The starting design is an antibody Fv against the surface-adhesin protein E-like domain-containing protein of Acinetobacter baumannii. All structures and binding outcomes here are computed, not measured.

Target sequence: MKKVLICLSTITVTSNTVAANWGFFLESNGVKQYLDRDSLNIDSKKNTVSYWEKREGKLGTEKGKKVSKYLALNKFYCNDNAYQIIEFHTYDASGLAITNVIQPSSKIRIVPDSISEDMYLAACEDTKK

Starting design: VH: QVQLQESGPGLVKPSETLSLTCTVSGFSNKDDSWHWVRQAPGKGLEWLGVIYSGRITLYNTPFTSRLTISVDTSKNQFSLKLSSVTAADTAVYYCARFRNKVNRHWGQGTLVTVSS VL: EIVLTQSPDFQSVTPKEKVTITCRASQSVSYYFHWYQQKPDQSPKLLIKHMFFLSSGIPSRFSGSGSGTDFTLTINSLEAEDAATYYCQQIKGKLRTFGQGTKLEIK

Predicted structure:
């Protein structure tokens, strides 16, 4: 006679991940841009500001696949009139990654009258005296 | 650090010209523009106009015939003249610096009363 | 002229309550949109710039959102010091305009 003992052990897995707080920012040329409000990081000592950006819509093709989403961590250097793409990721419509770049770009000068300049000015306030 | 201060008569008679001056510490004019905003008692903010570093002006539509904004860089000042005033022009008048796409720096405001 | 219409004109509120103020633009102003706070007998103070970015020294209980024509200022847990009049501003047009203001009073 076999006795089946079922021991239910409850493993509680707590996740402290905070979902991104995407705020719609701009739509241009079929592309919607969003900023993650919760990722905004201001370093007053180094005078830098970083945040995650998301783009959706007409993002073109990459490696023969239609890009449906672009995520990037941008960092603005408020003393240098420049920014850097710390990492970026592209995804197809099924959510599969197409490209993942985790090596920071070189510093990129802010182009006048660009969206990057508007973001630089908004993020950096009066960084130049 | 920029500071702005309005000055001028607190009382103006109807039909006369209201004249105010804004004195600016650290007057820099390349990337800045200089604005006048007013607020009638108990009312909201009303944008009057702007002068850019090249002395080009732009006035809110109701004021185009009565308003003059000018600058005196030797005195670090810009000024407002509003002609033919009435009781409706009674307000607190603010000067403000527009830099980096925002009006971040404001004067403390000065009340001008139009009364006979 | 780009007209900004705020709602409500006036709201009596209780501390720790979530408060939402709206501003509607007569045409799209994209992200060229700011919020100001004005306490009695004080100059306006920049609160939120370009819809999202808190001005320096502004508490995190303030947040903003928008869609080009419809904008929202949220105070997540109201403090007594937040009793003030709030103004939206657009800078998309050459002629700047403000909303008519929303006055918050503590009840």
């Amino acid at each position: 006679m076999k006795k089946v003992l079922i021991c239910l052990s409850t493993i509680t897995v707590t996740s402290n991940t905070v979902a991104a707080n995407w705020g719609f920012f701009l739509e241009s040329n079929g592309v919607k841009q969003y900023l993650d409000r919760d990722s905004l990081n201001i370093d007053s000592k180094k005078n830098t500001v970083s945040y995650w950006e998301k783009r959706e819509g007409k993002l073109g093709t990459e490696k023969g696949k239609k890009v449906s989403k672009y995520l990037a961590l941008n960092k603005f250097y408020c003393n240098d009139n420049a920014y850097q793409i710390i990492e970026f990721h592209t995804y197809d419509a099924s959510g599969l990654a197409i490209t993942n770049v985790i090596q920071p770009s070189s510093k990129i000068r802010i182009v006048p009258d660009s969206i990057s300049e508007d973001m630089y000015l908004a993020a950096c306030e009066d960084t130049k005296k | 650090q920029v500071q702005l201060q309005e000055s001028g008569p607190g009382l103006v008679k109807p039909s006369e010209t209201l004249s105010l001056t804004c004195t600016v510490s650290g007057f820099s004019n390349k990337d800045d523009s200089w604005h006048w905003v007013r607020q009638a008692p108990g009312k909201g903010l009303e944008w009057l106009g702007v002068i850019y570093s090249g002395r080009i002006t732009l006035y809110n539509t109701p004021f185009t015939s009565r308003l003059t904004i000018s600058v005196d860089t030797s005195k670090n000042q810009f000024s407002l003249k509003l002609s033919s005033v009435t009781a409706a022009d009674t307000a607190v008048y603010y000067c403000a610096r527009f830099r980096n796409k925002v009006n971040r720096h404001w004067g403390q405001g000065t009340l001008v009363t139009v009364s006979s | 002229e780009i007209v900004l219409t705020q709602s409500p004109d006036f709201q009596s509120v209780t501390p720790k309550e979530k408060v939402t103020i709206t501003c509607r633009a007569s045409q799209s102003v994209s992200y060229y949109f700011h919020w100001y706070q004005q306490k009695p007998d004080q100059s306006p103070k920049l609160l939120i710039k370009h819809m999202f970015f808190l001005s320096s020294g502004i508490p995190s209980r303030f947040s903003g959102s928008g869609s080009g024509t419809d904008f929202t200022l949220t105070i997540n847990s109201l403090e007594a010091e937040d009793a003030a009049t709030y103004y939206c501003q657009q800078i998309k047009g050459k002629l700047r305009t403000f909303g008519q203001g929303t006055k918050l009073e503590i009840k």

Numbering is sequential along each chain; H: and L: mark heavy and light chain residues, and target residues have no prefix. Light chain loops cover the strand around F25 and the helix around A122, while CDR-H3 meets acidic D118, E125 and D126. Each candidate is built from and compared with the template, the best design so far.

The first candidate carries H:K101->R, replacing a CDR-H3 lysine that salt-bridges D118 and rests against L121. It is a much poorer predicted binder and cannot be placed reliably. Since charge is preserved, arginine's shape may fit badly in this particular template.

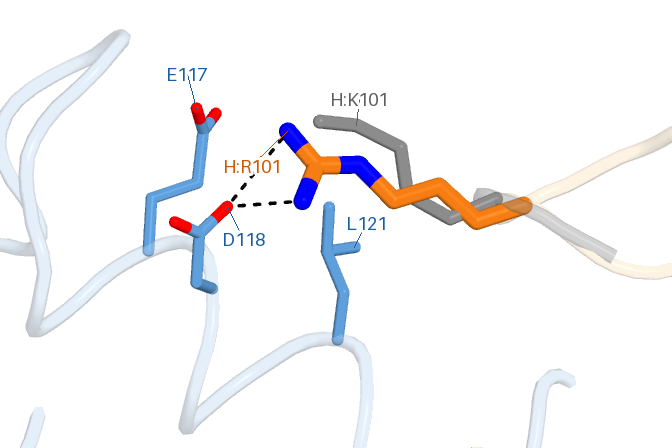
H:K101->R beside E117, D118 and L121, with the old side chain gray, the new one orange and target residues blue. The close-ups each come from a single predicted structure, whose polar contacts are dashed; some don't hold up in repeat predictions, and the text doesn't count them.

H:I56->R alters a CDR-H2 residue with no consistent target contact. This gives a better predicted binder, which becomes the template. The arginine also makes no lasting contact, so the interface does not explain the gain.

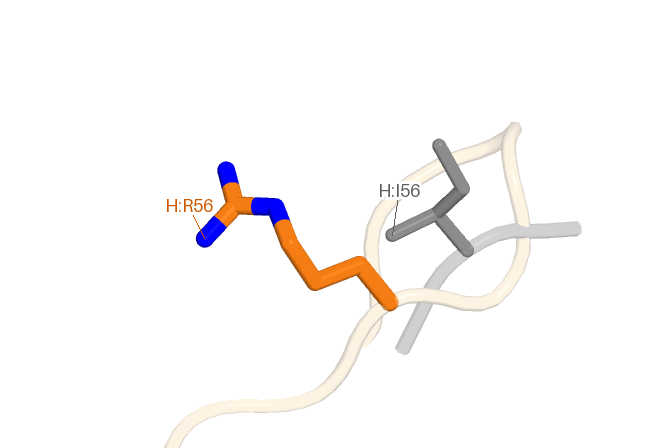
H:I56->R, with no target residue near enough to draw.

L:Y32->K and L:F52->D replace a CDR-L1 tyrosine hydrogen-bonded to D118 and a CDR-L2 ring lying against G23, F24, F25 and R37. The result is a far poorer predicted binder, with no dependable pose. Putting a carboxylate on a largely nonpolar patch is probably costly, though either change could be responsible.

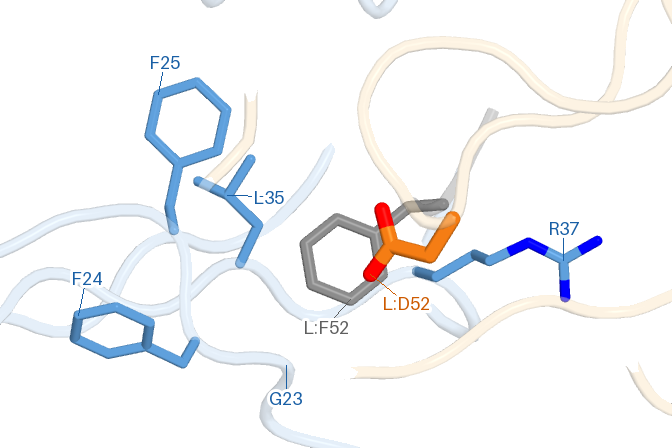
L:F52->D near G23, F24, F25, L35 and R37.

The next candidate combines H:L58->Y, H:N100->S, L:Y31->S and L:L54->R. The leucines make little or no contact, H:N100 touches L121 and E125, and L:Y31 covers F25, L26, D118 and M119 while hydrogen-bonding to D118. It is a much poorer predicted binder. L:S31 hydrogen-bonds to the F25 backbone, H:S100 keeps only L121, and neither H:Y58 nor L:R54 engages. Lost packing, including L:F53 on M119 and L:S56 on D126, may contribute, but no change is isolated.

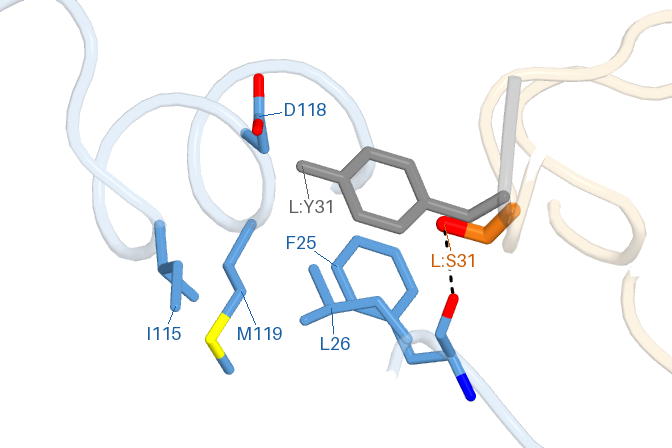
L:Y31->S near F25, L26, D118 and M119.

L:S30->N and L:M51->I change a CDR-L1 serine that grazes L26 and a CDR-L2 methionine resting on F25. Together they make a better predicted binder, and both enter the template. L:N30 packs against L26 and hydrogen-bonds to the E27 backbone, L:I51 retains F25, and L:Y31 gains a backbone hydrogen bond with F25. Closer pairing with this strand plausibly outweighs H:N100 losing E125.

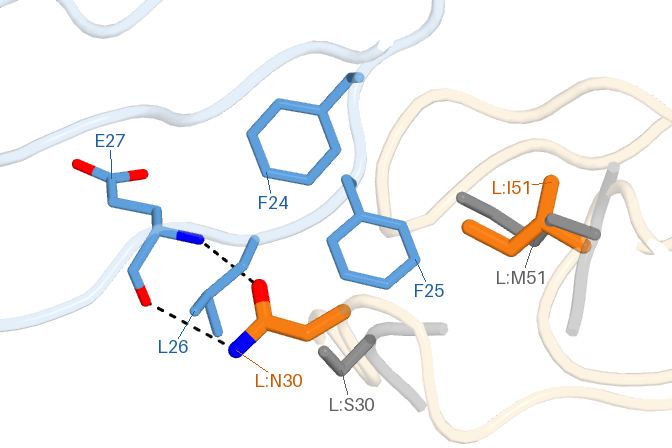
L:S30->N and L:M51->I beside F24, F25, L26 and E27.

L:N30->Y replaces that asparagine at L26 and E27, while L:K49->Q replaces a framework lysine that touches A122 and salt-bridges E125. This candidate is a far poorer predicted binder, and its placement is uncertain. Glutamine cannot supply the charge, and tyrosine may not reproduce the backbone hydrogen bond.

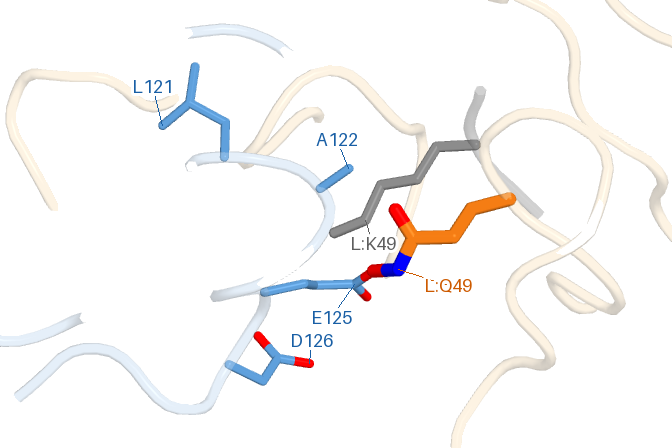
L:K49->Q near L121, A122, E125 and D126.

H:R99->G removes a CDR-H3 side chain that has no stable contact with the target. A much poorer predicted binder results, without a reliable pose. Direct contacts offer no explanation; glycine may loosen the loop, or positive charge may matter near this acidic surface.

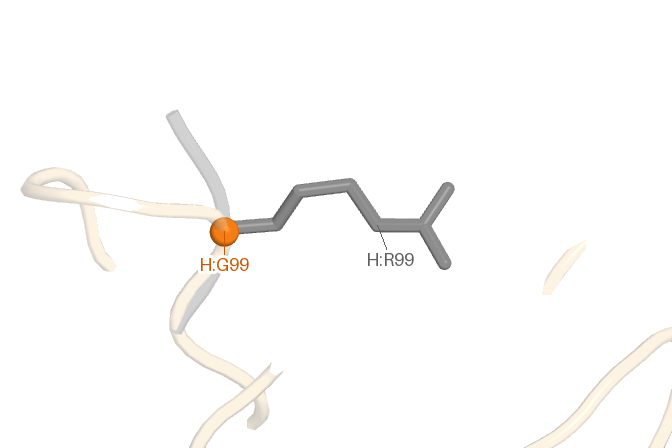
H:R99->G laid onto the template's pose, with no target residue within drawing range.

Another candidate joins H:D32->Y, H:Y52->T, H:K101->R and L:Y31->S. The first two positions, in CDR-H1 and CDR-H2, lack steady contacts; H:K101 pairs with D118, and L:Y31 spans F25, L26, D118 and M119. It is a better predicted binder, and all four changes are carried forward. H:R101 salt-bridges both E117 and D118 and packs against L121, L:S31 hydrogen-bonds to the F25 backbone, and H:R99 now pairs with D126, though close to positive K128. Both H:K101->R and L:Y31->S appeared in much poorer predicted binders earlier, so their value seems to depend on the surrounding sequence.

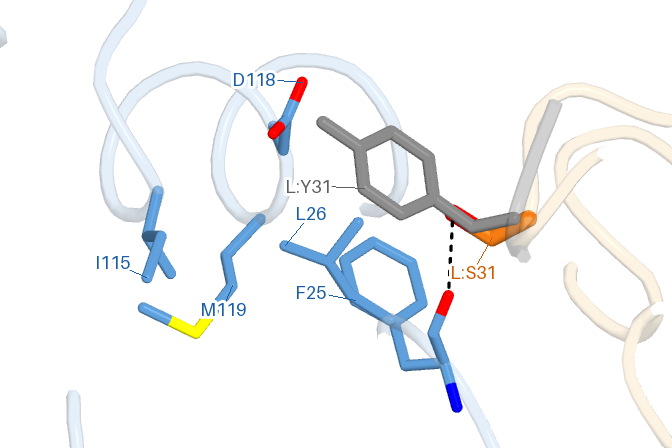
L:Y31->S with F25, L26, I115, D118 and M119.

L:K49->M changes a lysine that now salt-bridges E125 and hydrogen-bonds to the backbone of L121, A122 and C124. This alone yields a far poorer predicted binder, with no trustworthy pose. Methionine is similar in size but has neither charge nor donor groups, suggesting that the lysine's ammonium group anchors the end of the helix.

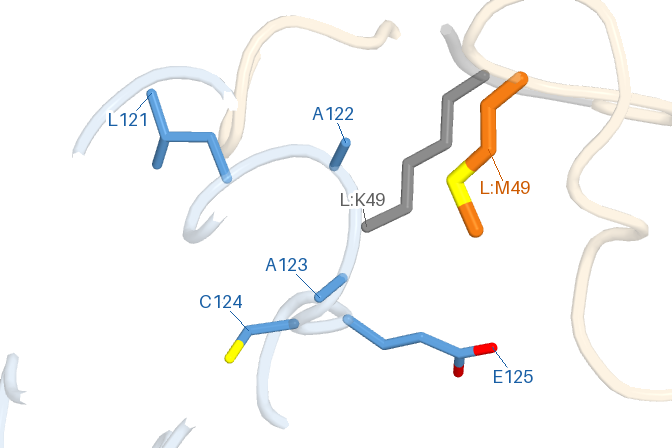
L:K49->M beside L121, A122, C124 and E125.

H:N100->S and H:R104->N replace an asparagine that touches L121 and hydrogen-bonds to D126, and a CDR-H3 arginine paired with E125. The pair makes a much poorer predicted binder. H:S100 bonds to E117 instead, H:N104 only brushes D126, and H:R101 loses E117 and L121. The loop appears to shift, and new links from H:Y32 and H:R97 to D126 seem not to compensate.

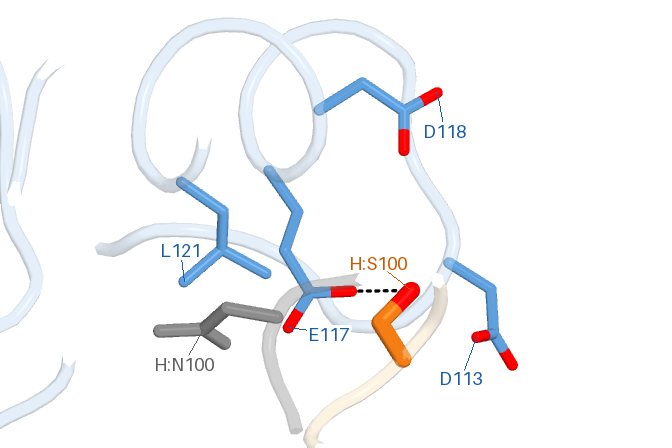
H:N100->S near D113, E117, D118 and L121, with the template laid onto the new pose.

H:N29->V, H:R99->K, H:R104->D and L:Y32->R come together. In the template, H:N29 of CDR-H1 skims K128 and K129, H:R99 pairs with D126, H:R104 pairs with E125, and L:Y32 hydrogen-bonds to D118. The candidate is a poorer predicted binder. H:K99 keeps the D126 salt bridge and L:R32 forms one with D118, while H:V29 makes no steady contact. H:D104 gives up E125 and sits near negative D126, making repulsion a likely contributor.

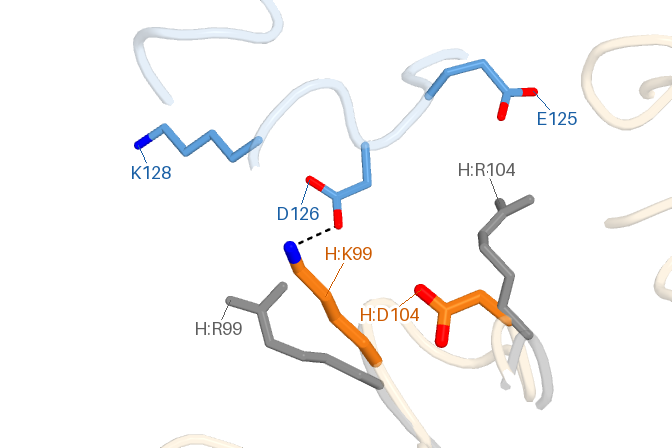
H:R99->K and H:R104->D near E125, D126 and K128.

The next changes are H:G26->N, L:N30->T, L:F52->I and L:S55->T. H:G26 and L:S55 lightly touch K129 and E125 respectively, L:N30 holds L26 and E27, and L:F52 lies against G23, L35 and R37. This is a far poorer predicted binder that cannot be placed with confidence. Beta-branched side chains at L:30 and L:52 may fit the strands badly, but the effects cannot be separated.

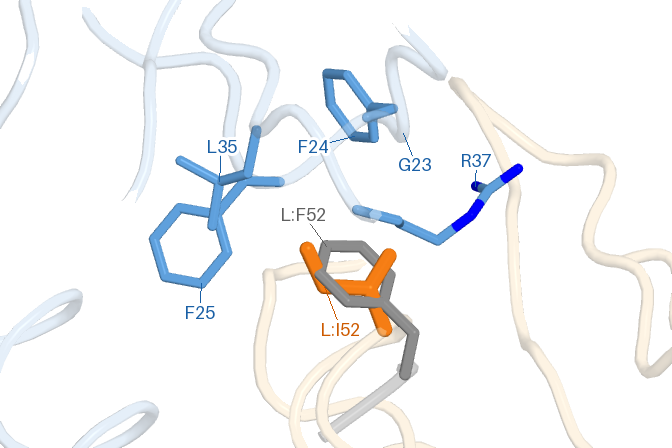
L:F52->I beside G23, F24, F25, L35 and R37.

H:N100->S and L:Y32->R revisit the asparagine at L121 and D126 and the tyrosine at D118. The result is a comparable predicted binder, and the template stays. H:S100 preserves the hydrogen bond to D126, and L:R32 salt-bridges D118, so each apparently still satisfies its acidic partner. This points toward H:R104->N as a source of the large loss when it accompanied the same serine.

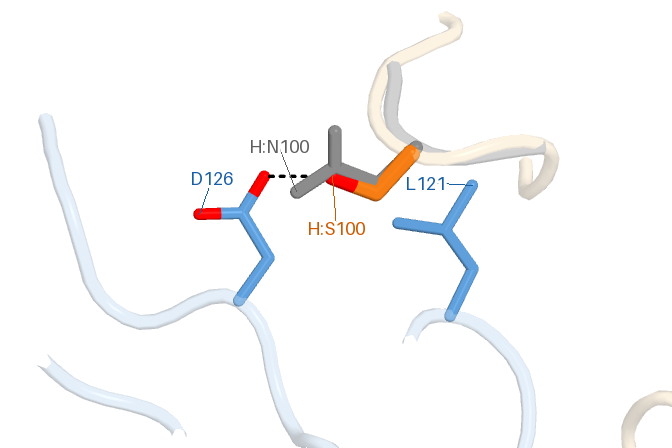
H:N100->S beside L121 and D126.

H:R104->N and L:F52->L replace the arginine paired with E125 and the ring against G23, L35 and R37. They produce a poorer predicted binder. L:L52 keeps the ring's partners, whereas H:N104 barely reaches D126. Although H:R97 pairs with D126, hydrogen bonds from H:N100, L:S31 and L:K49 are lost. The missing E125 salt bridge is a plausible cause.

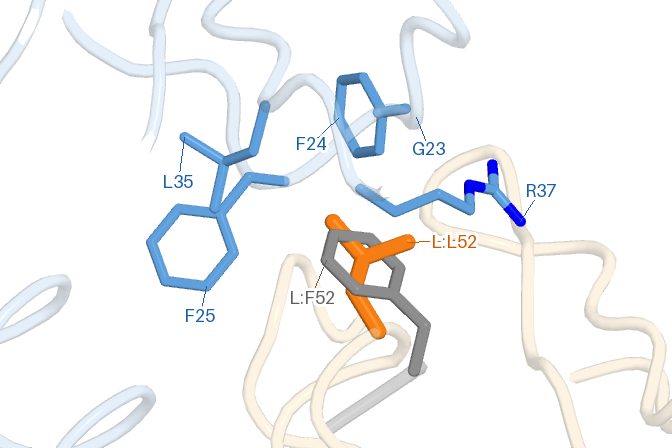
L:F52->L near G23, F24, F25, L35 and R37.

L:N30->D and L:K49->S alter the asparagine at L26 and E27 and the lysine holding E125 and the nearby backbone. This candidate is a much poorer predicted binder, with no settled pose. Serine lacks lysine's reach and charge, which probably matters here, and aspartate loses asparagine's side-chain hydrogen-bond donor.

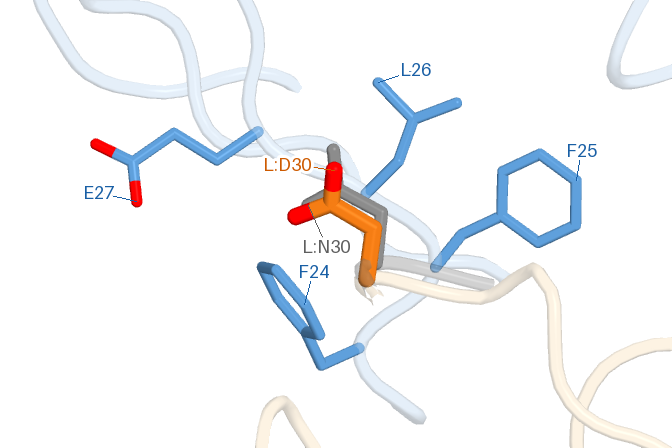
L:N30->D beside F24, F25, L26 and E27.

The best design overall is the eighth candidate, a far better predicted binder than the start, with a confidently modelled interface. It carries H:D32->Y, H:Y52->T, H:I56->R, H:K101->R, L:S30->N, L:Y31->S and L:M51->I.

Final design: VH: QVQLQESGPGLVKPSETLSLTCTVSGFSNKDYSWHWVRQAPGKGLEWLGVITSGRRTLYNTPFTSRLTISVDTSKNQFSLKLSSVTAADTAVYYCARFRNRVNRHWGQGTLVTVSS VL: EIVLTQSPDFQSVTPKEKVTITCRASQSVNSYFHWYQQKPDQSPKLLIKHIFFLSSGIPSRFSGSGSGTDFTLTINSLEAEDAATYYCQQIKGKLRTFGQGTKLEIK

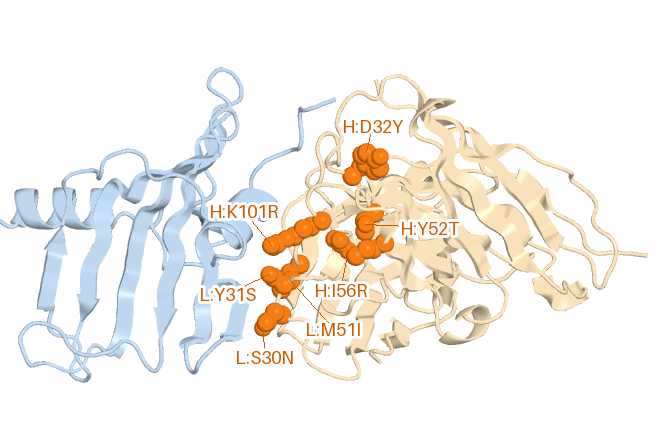
The final complex, with the target pale blue, the binder pale orange and side chains that differ from the start as orange spheres.

Against this target, the predictions favor positive side chains along the acidic helix and following loop: H:R101 at E117 and D118, H:R104 at E125, and H:R99 at D126. The clearest case is L:K49, which meets both E125 and the neighboring backbone. H:100 and L:32 appear more tolerant, provided they still offer polar partners to D126 and D118.

Along F25 to E27, the predictions favor small polar residues that hydrogen-bond to backbone, as L:N30 and L:S31 do. Beside them they favor nonpolar packing: L:I51 on F24, L:F52 on G23, L35 and R37, and L:F53 on L35, Y51, A122 and A123. They disfavor a neutral residue at L:49 and glycine at H:99 and, judging from combined changes only, replacing H:R104, L:N30 or L:F52. Even a conservative change needs judging in its own template, because the same substitution can accompany either a predicted gain or a large loss.